# Substitutions in an antibody Fv against chorismate mutase/prephenate dehydratase

The target is the bifunctional chorismate mutase/prephenate dehydratase of Enterobacteriaceae.

Target sequence: METGQADYAVVPIENTSSGAINDVYDLLQHTSLSIVGEMTLTIDHCLLVSGTTDLSTINTVYSHPQPFQQCSKFLNRYPHWKIEYTESTSAAMEKVAQAKSPHVAALGSEAGGTLYGLQVLERIEANQRQNFTRFVVLRT

Starting Fv, numbered sequentially along each chain: VH: EVKLQESGPSLVKPSQTLSLTCSVTGDSDDIPLWSWIRQFPGNRLEYMGFVDFRGQSLYNPSLKSRISITRDTSKNQYYLDLNSVTTEDTAVYYCANWDGDYWGQGTTVTVSS VL: DIELTQSPATLSVTPGNSVSISCRASQSVTDVFGQNQLFWYQQKSHESPRLLIKYASELESGIPSRFSGSGSGTDFTLSINSVETEDLAVYFCQQSLYWPVTFGGGTKLEIK

Backbone model:
């Protein structure tokens, strides 16, 4: 919280893998805190790069099998890109961060990219319905 | 409806290559990753690897250079080759998609003299 | 490789009672999106595995609602409410967050 003048909390109440998060739902029923907002974060895969580049410069993409499967329709638009499998999306992001090359990208979350100092080049629509997490904003 | 069926020999001699085919029928155009999984006597499952929508493959390190998984998209067929087999490769072999909602019936392969 | 440890190895239950099966991962299988890359399969005698639960808690289409899954991180549970005789099977958990994909050793459910 950057204001430092009010205590806000952002808590997850639902996501696509768990549905409603029952423990948080039960807490909300017993609290005197006020719900002052709601937000939904769509969990899309991102093409993550270490610096300024563009799609025509990319030739290699790293990720785990799951993001590649979910984004196969997008990746088929760029058949000249080499796809390279890694043990995890974190491993892919580390490789791209260390390479410091305009030719390589990782496929993974924006949050993971930020952790490794990577920038989002493209947000990718997955082949199927997007994953999401719904949050409520609470205030004292 | 997508259906998978494994075919190939039920008996293979030690040191030979085990070759299996997975034939896929139905509307499978949206399935990008196709896998081979085996089940040893005593029920233990081992994920062997997959071939992807680009024809690239990824293999379990435990199988190293012994394994090859390939595809023929014109026939909608997926292949497993396992080289230099031993009696420890005796198992039921399944093909399946990555998400695991489609499995073949399985084919039993015995490695014996 | 991520090791998945299932407990108990064998369960024996009277129809109508409920059971729980545990799967413990050697490290977290929850991804950065908060999604659990943990799956449950049922395998009846002489059949291929059948997917029951996706992402730890999402019931696969066509699976009876008496099956449910829960957990996150390293600890997961498959629950069967009011067990039926057709539920006689071996149950496996599987993780797909880290390559290679791994399975638990299985839990055999016996019906009294």

Every structure and effect described here is predicted, and none comes from a measurement.

## 1. What does heavy-chain F50->Y do?

Predicted affinity falls sharply, and the starting design remains the parent, the best design so far. In the parent, this CDR-H2 phenylalanine rests against target P65 and Y85. Tyrosine adds only a hydroxyl, yet the mutant cannot be placed reliably on the target. The site may lack room or a partner for that polar group, though there are no new contacts to confirm this.

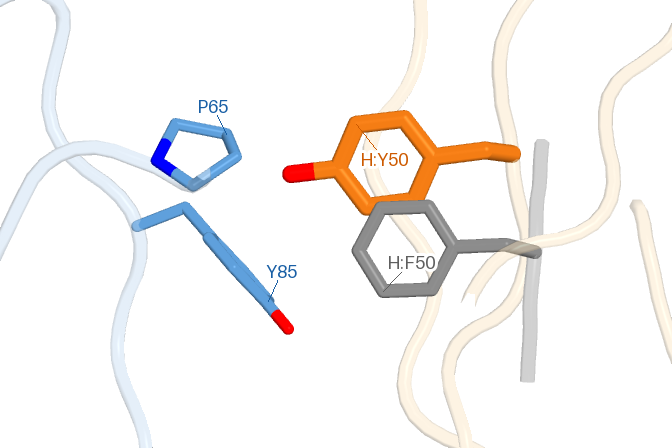
Heavy-chain F50->Y beside target P65 and Y85, with the old side chain gray, the new one orange and target residues blue. In every panel, a dashed line is a polar contact in that particular model; the text counts only contacts that most of the models share.

## 2. How does light-chain Y98->G fare?

The modelled interaction is about as strong as before, so the parent stays. The CDR-L3 tyrosine lies against target S88, whereas glycine only grazes target H64. Neighboring light-chain W99 also loses its backbone hydrogen bond with target E87. These losses cost little overall, which suggests that the tyrosine ring is dispensable.

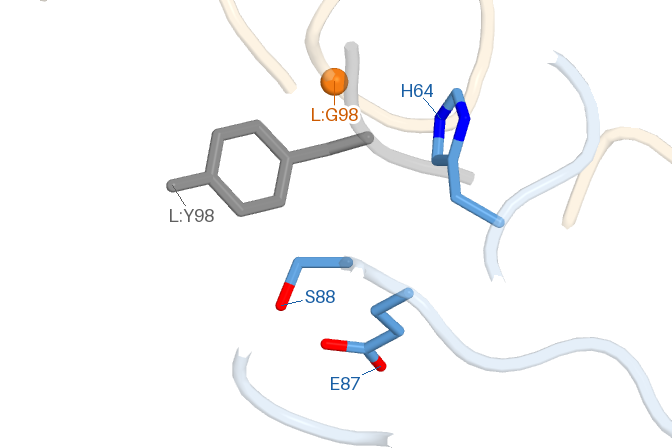
Light-chain Y98->G with target H64, E87 and S88.

## 3. What comes of heavy-chain F53->I/L58->I?

The pair is expected to hurt and is not kept. Heavy-chain F53, in CDR-H2, spreads across target S72, L75, N76 and I83, while the smaller, branched isoleucine merely brushes target F68 and N76. At heavy-chain position 58, isoleucine meets target Y85 just as leucine does.

Elsewhere, heavy-chain D30 loses its salt bridge to target K73, and new contacts form with target F68 and P79. Because the substitutions come together, neither can be blamed alone.

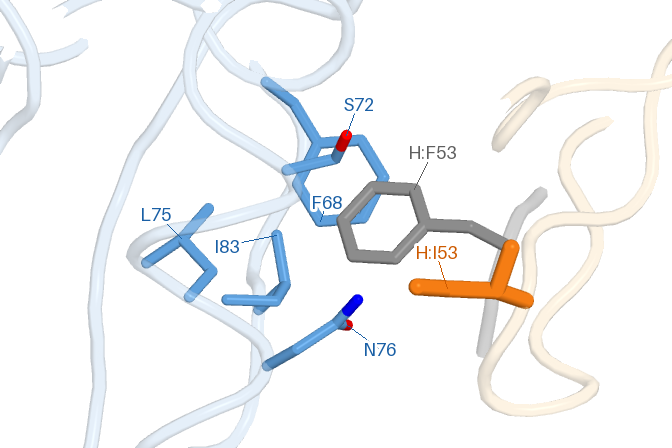
Heavy-chain F53->I among target F68, S72, L75, N76 and I83.

## 4. What happens with heavy-chain W98->N?

The modelled interaction gets much weaker, and the parent keeps its tryptophan. That CDR-H3 side chain covers target H64, P65 and Q69 and hydrogen bonds to target Q66. Asparagine reaches only Q69, with which it forms a hydrogen bond.

The losses spread: heavy-chain L33 leaves target P65, and light-chain Y55 and S96 lose their hydrogen bonds to target Q66 and H64, respectively. The broad indole ring probably both fills this part of the interface and steadies the contacts around it.

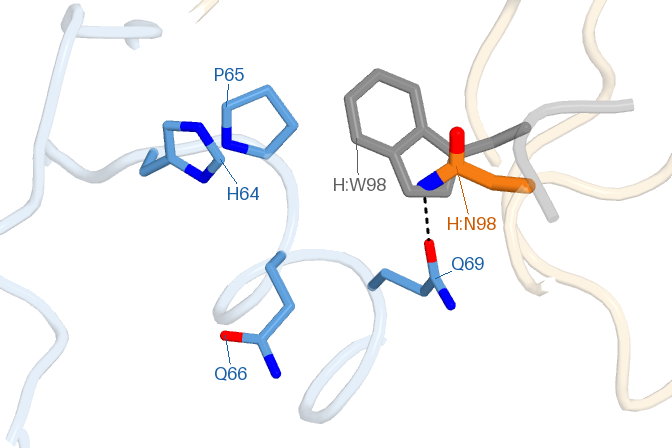
Heavy-chain W98->N with target H64, P65, Q66 and Q69.

## 5. What about heavy-chain W98->Q?

This substitution is computed to be strongly unfavorable and is dropped. Glutamine is longer than asparagine and can donate a hydrogen bond as tryptophan does, but no dependable binding arrangement emerges. A flexible amide seems a poor substitute for a flat ring against target H64, P65 and Q69.

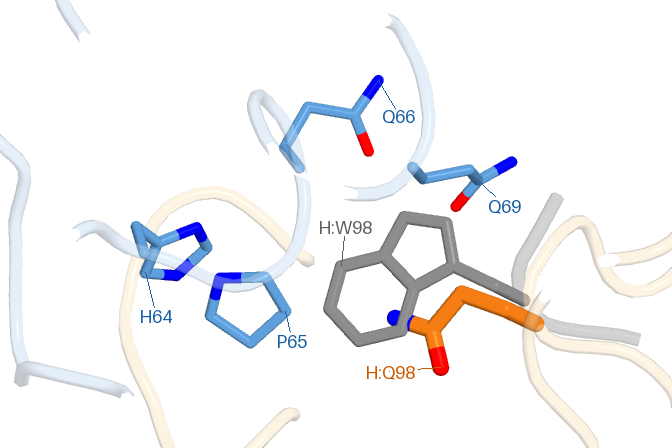
Heavy-chain W98->Q with target H64, P65, Q66 and Q69.

## 6. How does heavy-chain F50->S/light-chain S57->W turn out?

Predicted affinity falls steeply, leaving the parent in place. Serine removes the ring that meets target P65 and Y85, while tryptophan adds bulk at a CDR-L2 position with no lasting target contact in the parent. The mutant's placement is uncertain. Loss of the heavy-chain ring is a plausible cause, but the light-chain substitution may contribute.

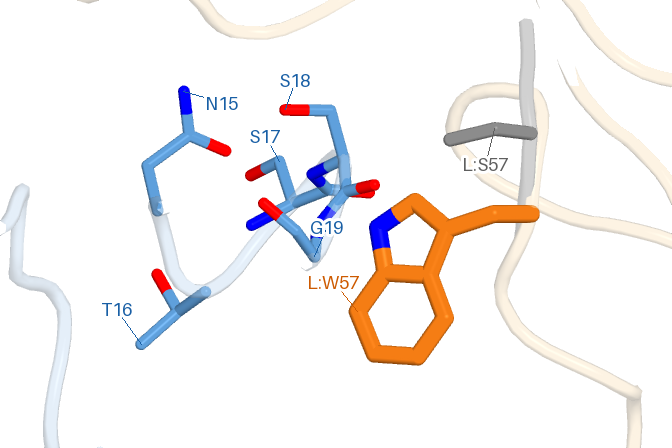
Light-chain S57->W near target N15, T16, S17, S18 and G19.

## 7. What is the effect of heavy-chain F50->M?

It is expected to hurt, though less than tyrosine does, and phenylalanine stays. Methionine still touches target P65 and Y85, so a change of partners does not explain the result. A flexible nonpolar chain may preserve the general fit while matching these two target rings less closely than phenylalanine can.

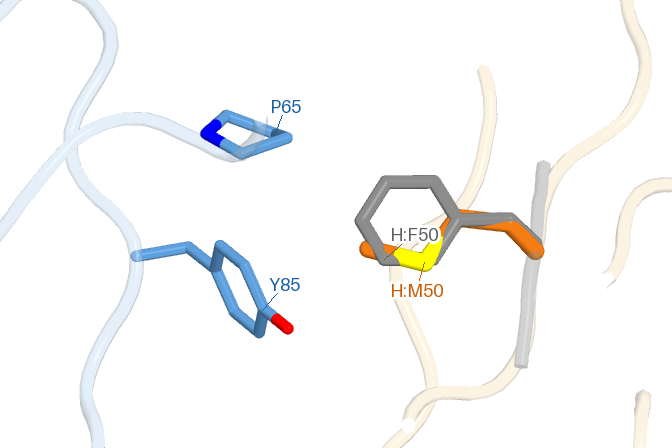
Heavy-chain F50->M beside target P65 and Y85.

## 8. What follows from heavy-chain W98->L/light-chain Y55->F?

The modelled interaction gets far weaker, and both substitutions are discarded. In the parent, both residues hydrogen bond to target Q66, and light-chain Y55, in CDR-L2, also leans on target S17. Neither new side chain can form such a bond, and leucine offers less surface than tryptophan. Leaving Q66 without these partners could be costly, but the complex is too uncertain to show this, and the two effects cannot be separated.

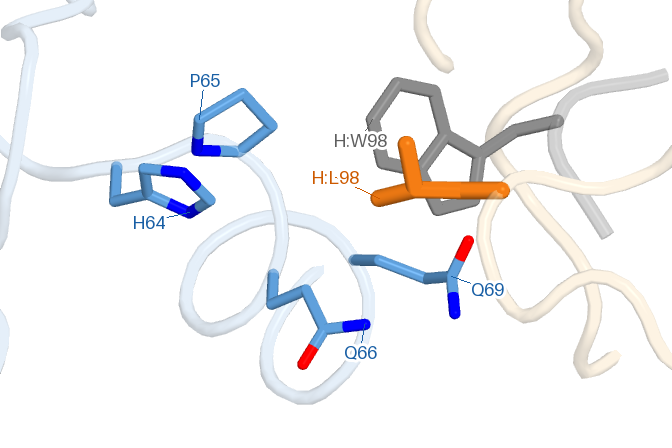
Heavy-chain W98->L with target H64, P65, Q66 and Q69.

## 9. What does light-chain Y98->I do?

Predicted affinity rises, and this mutant becomes the parent. Tyrosine's contact with target S88 gives way to glancing contacts with target H64, E87 and S88, which hardly account for the gain. Since glycine here is neutral, one possibility is that isoleucine sheds an unneeded ring while supporting the CDR-L3 backbone better than glycine does.

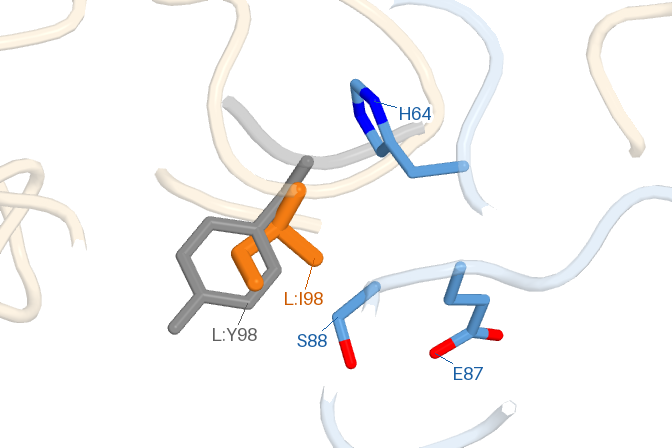
Light-chain Y98->I with target H64, E87 and S88.

## 10. How does heavy-chain F50->Y fare in the new parent?

It is again computed to be strongly unfavorable and is not kept. As before, a parent with phenylalanine against target P65 and Y85 turns into a mutant with no trustworthy placement. The repeat supports the inference that this site tolerates the extra hydroxyl poorly.

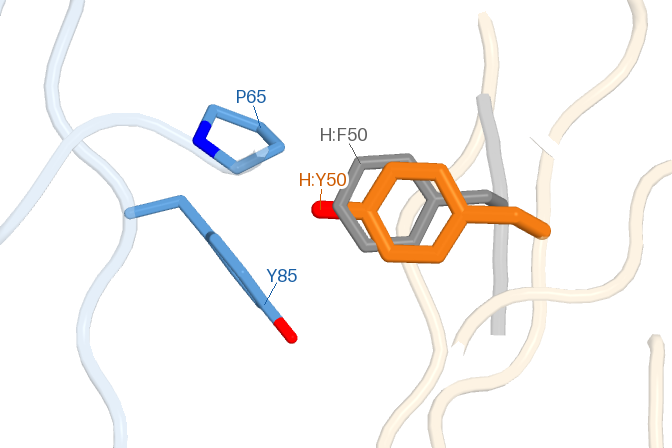
Heavy-chain F50->Y beside target P65 and Y85.

## 11. What happens with heavy-chain R54->A?

Predicted affinity is essentially unchanged, and the parent stays. This CDR-H2 arginine hydrogen bonds to the backbone of target L75, Y78 and W81 and lies along target P79 and I83. Alanine holds none of these contacts, and the salt bridge from heavy-chain D30 to target K73 also goes.

Meanwhile, heavy-chain L33, D52 and F53 gain contact with target F68, which may compensate. The arginine's hydrogen bonds may also do little more than replace bonds to water.

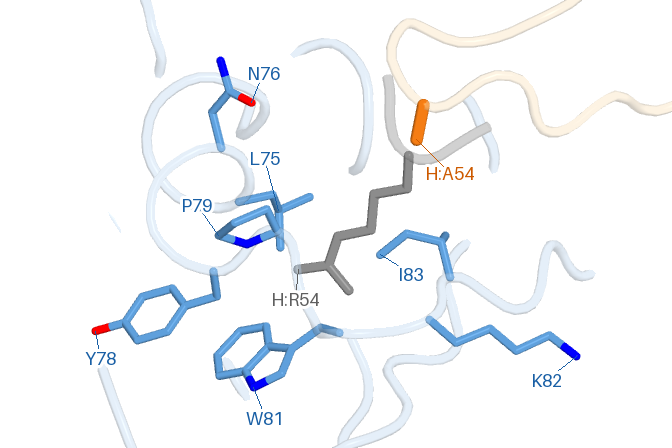
Heavy-chain R54->A with target L75, Y78, P79, W81 and I83.

## 12. What about heavy-chain F53->L?

The substitution is computed to be about neutral and is not adopted. Leucine gives up the ring's contacts with target S72, L75, N76 and I83, and the salt bridge to target K73 is lost. In exchange, heavy-chain L33 and D52 reach target F68, and heavy-chain R54 bonds to the backbone of target P79.

Mutant 3 shows the same shifts yet fares worse, so its penalty may come from isoleucine's branched shape at either substituted position.

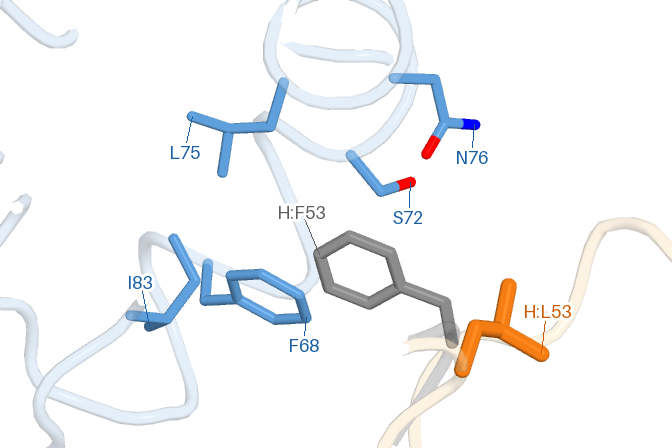
Heavy-chain F53->L among target F68, S72, L75, N76 and I83.

## 13. What comes of heavy-chain L58->Y/light-chain L97->F?

The pair is expected to help, and both substitutions pass into the parent. Heavy-chain L58 touches only target Y85. Tyrosine there also reaches target P65 and T86 and hydrogen bonds to the backbone of target T86 and E87. Light-chain F97, in CDR-L3, keeps leucine's backbone hydrogen bond to target H64, while heavy-chain D30 loses its salt bridge.

An added aromatic ring against P65 and Y85 is the more visible explanation, but no mutant tests either substitution alone.

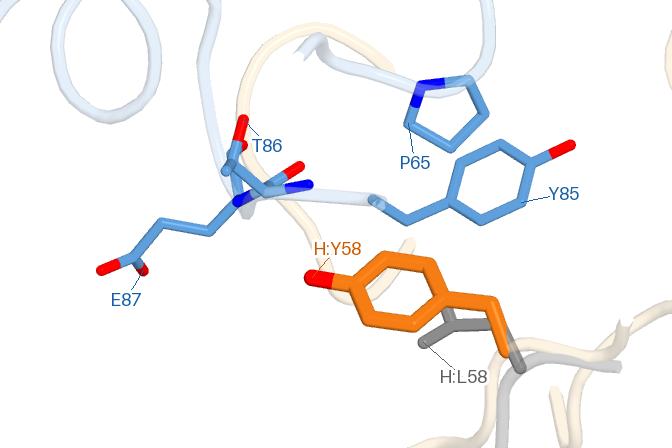
Heavy-chain L58->Y with target P65, Y85, T86 and E87.

## 14. How does light-chain F33->T turn out?

The modelled interaction gets stronger, making this mutant the parent. The CDR-L1 phenylalanine sits against target I43 and S109, whereas threonine only skims S109. Light-chain V32 now meets target A111, heavy-chain W98 presses against target Q66, and heavy-chain D30 regains its salt bridge to target K73. Heavy-chain Y58, however, loses its packing against target T86 and its bond to target E87.

The smaller side chain may let the Fv settle more comfortably, with the benefit arising at other residues.

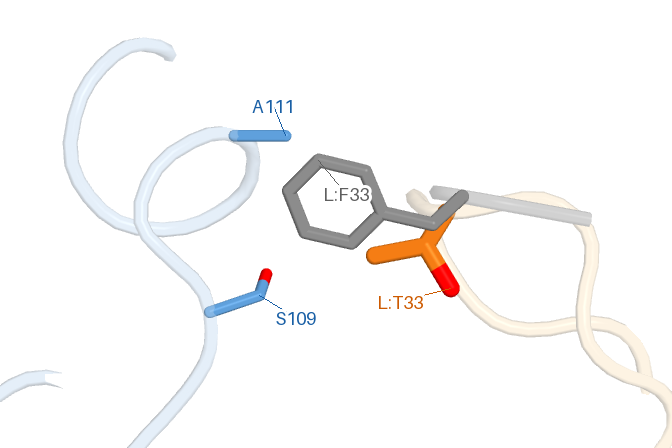
Light-chain F33->T near target S109 and A111, with the old binder laid onto the new pose.

## 15. What is the effect of light-chain L59->S?

Predicted affinity holds roughly steady, and the parent is retained. Neither leucine nor serine at this CDR-L2 position makes a persistent target contact, which probably explains why a change in size and polarity matters so little.

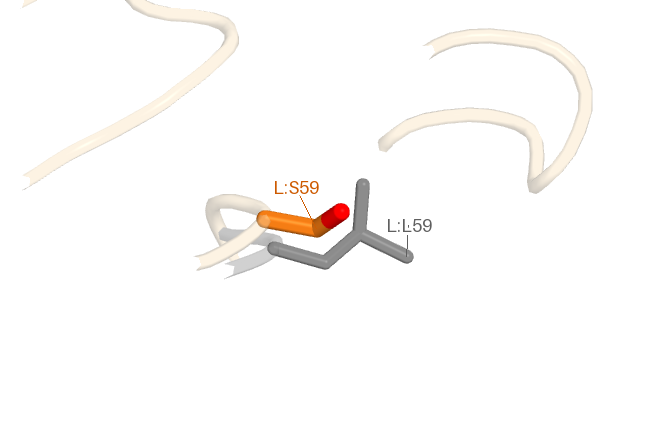
Light-chain L59->S, with no target residue near enough to be drawn.

## 16. What follows from heavy-chain P32->T/F53->S?

The pair is computed to be unfavorable and is set aside. Heavy-chain P32, in CDR-H1, rests on target Q69 and S72. Threonine keeps the S72 contact and bonds to Q69 through both backbone and side chain, but heavy-chain D99 loses its own bond to Q69. Serine keeps none of the contacts of heavy-chain F53.

Leucine at position 53 loses those contacts without penalty, so the cost may lie in serine's small, polar side chain or in the loss of proline's rigidity.

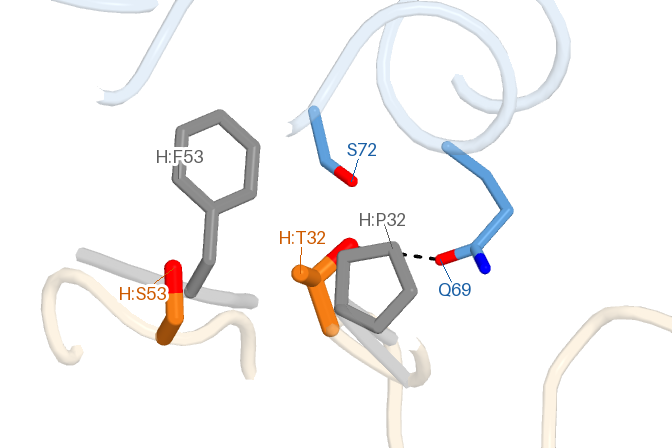
Heavy-chain P32->T/F53->S near target Q69 and S72, with the old binder laid onto the new pose.

## Which design comes out best?

Mutant 14 does, with a predicted interaction far stronger than that of the starting design. It carries heavy-chain L58->Y and light-chain F33->T/L97->F/Y98->I, and its interface is modelled with confidence.

Final sequence: VH: EVKLQESGPSLVKPSQTLSLTCSVTGDSDDIPLWSWIRQFPGNRLEYMGFVDFRGQSYYNPSLKSRISITRDTSKNQYYLDLNSVTTEDTAVYYCANWDGDYWGQGTTVTVSS VL: DIELTQSPATLSVTPGNSVSISCRASQSVTDVTGQNQLFWYQQKSHESPRLLIKYASELESGIPSRFSGSGSGTDFTLSINSVETEDLAVYFCQQSFIWPVTFGGGTKLEIK

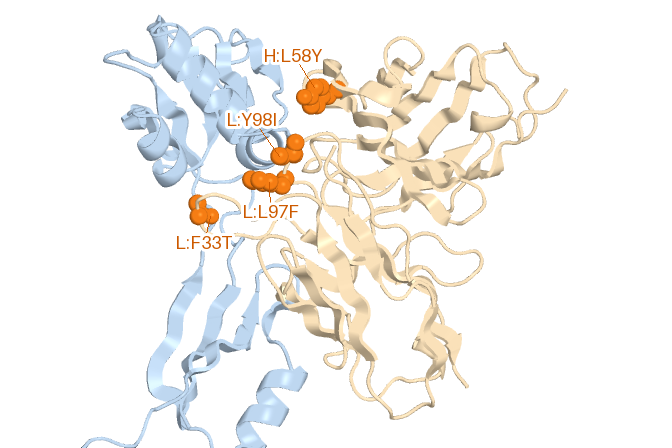
The whole final complex, with the target pale blue, the binder pale orange and side chains that differ from the start as orange spheres.

## What does this target want from a binder?

The predictions favor aromatic side chains around target P65 and Y85. Heavy-chain position 98 does best with tryptophan, which spans target H64, P65, Q66 and Q69, and heavy-chain position 50 does best with phenylalanine. Tyrosine at heavy-chain position 58 joins this cluster and is favored together with light-chain F97. Hydrogen bonds surround it: light-chain Y55 to target Q66, heavy-chain D99 to target Q69, and the CDR-L3 backbone to target H64 and E87.

At light-chain positions 33 and 98, the predictions prefer threonine and isoleucine, respectively, to the original rings. Heavy-chain R54 and the salt bridge to target K73 appear dispensable, and heavy-chain position 53 accepts leucine.

They argue against amide side chains at heavy-chain position 98, tyrosine or methionine at heavy-chain position 50, and the heavy-chain pairs F53->I/L58->I and P32->T/F53->S. A new hydrogen bond to target Q69 is not expected to be enough when it comes with the loss of established packing.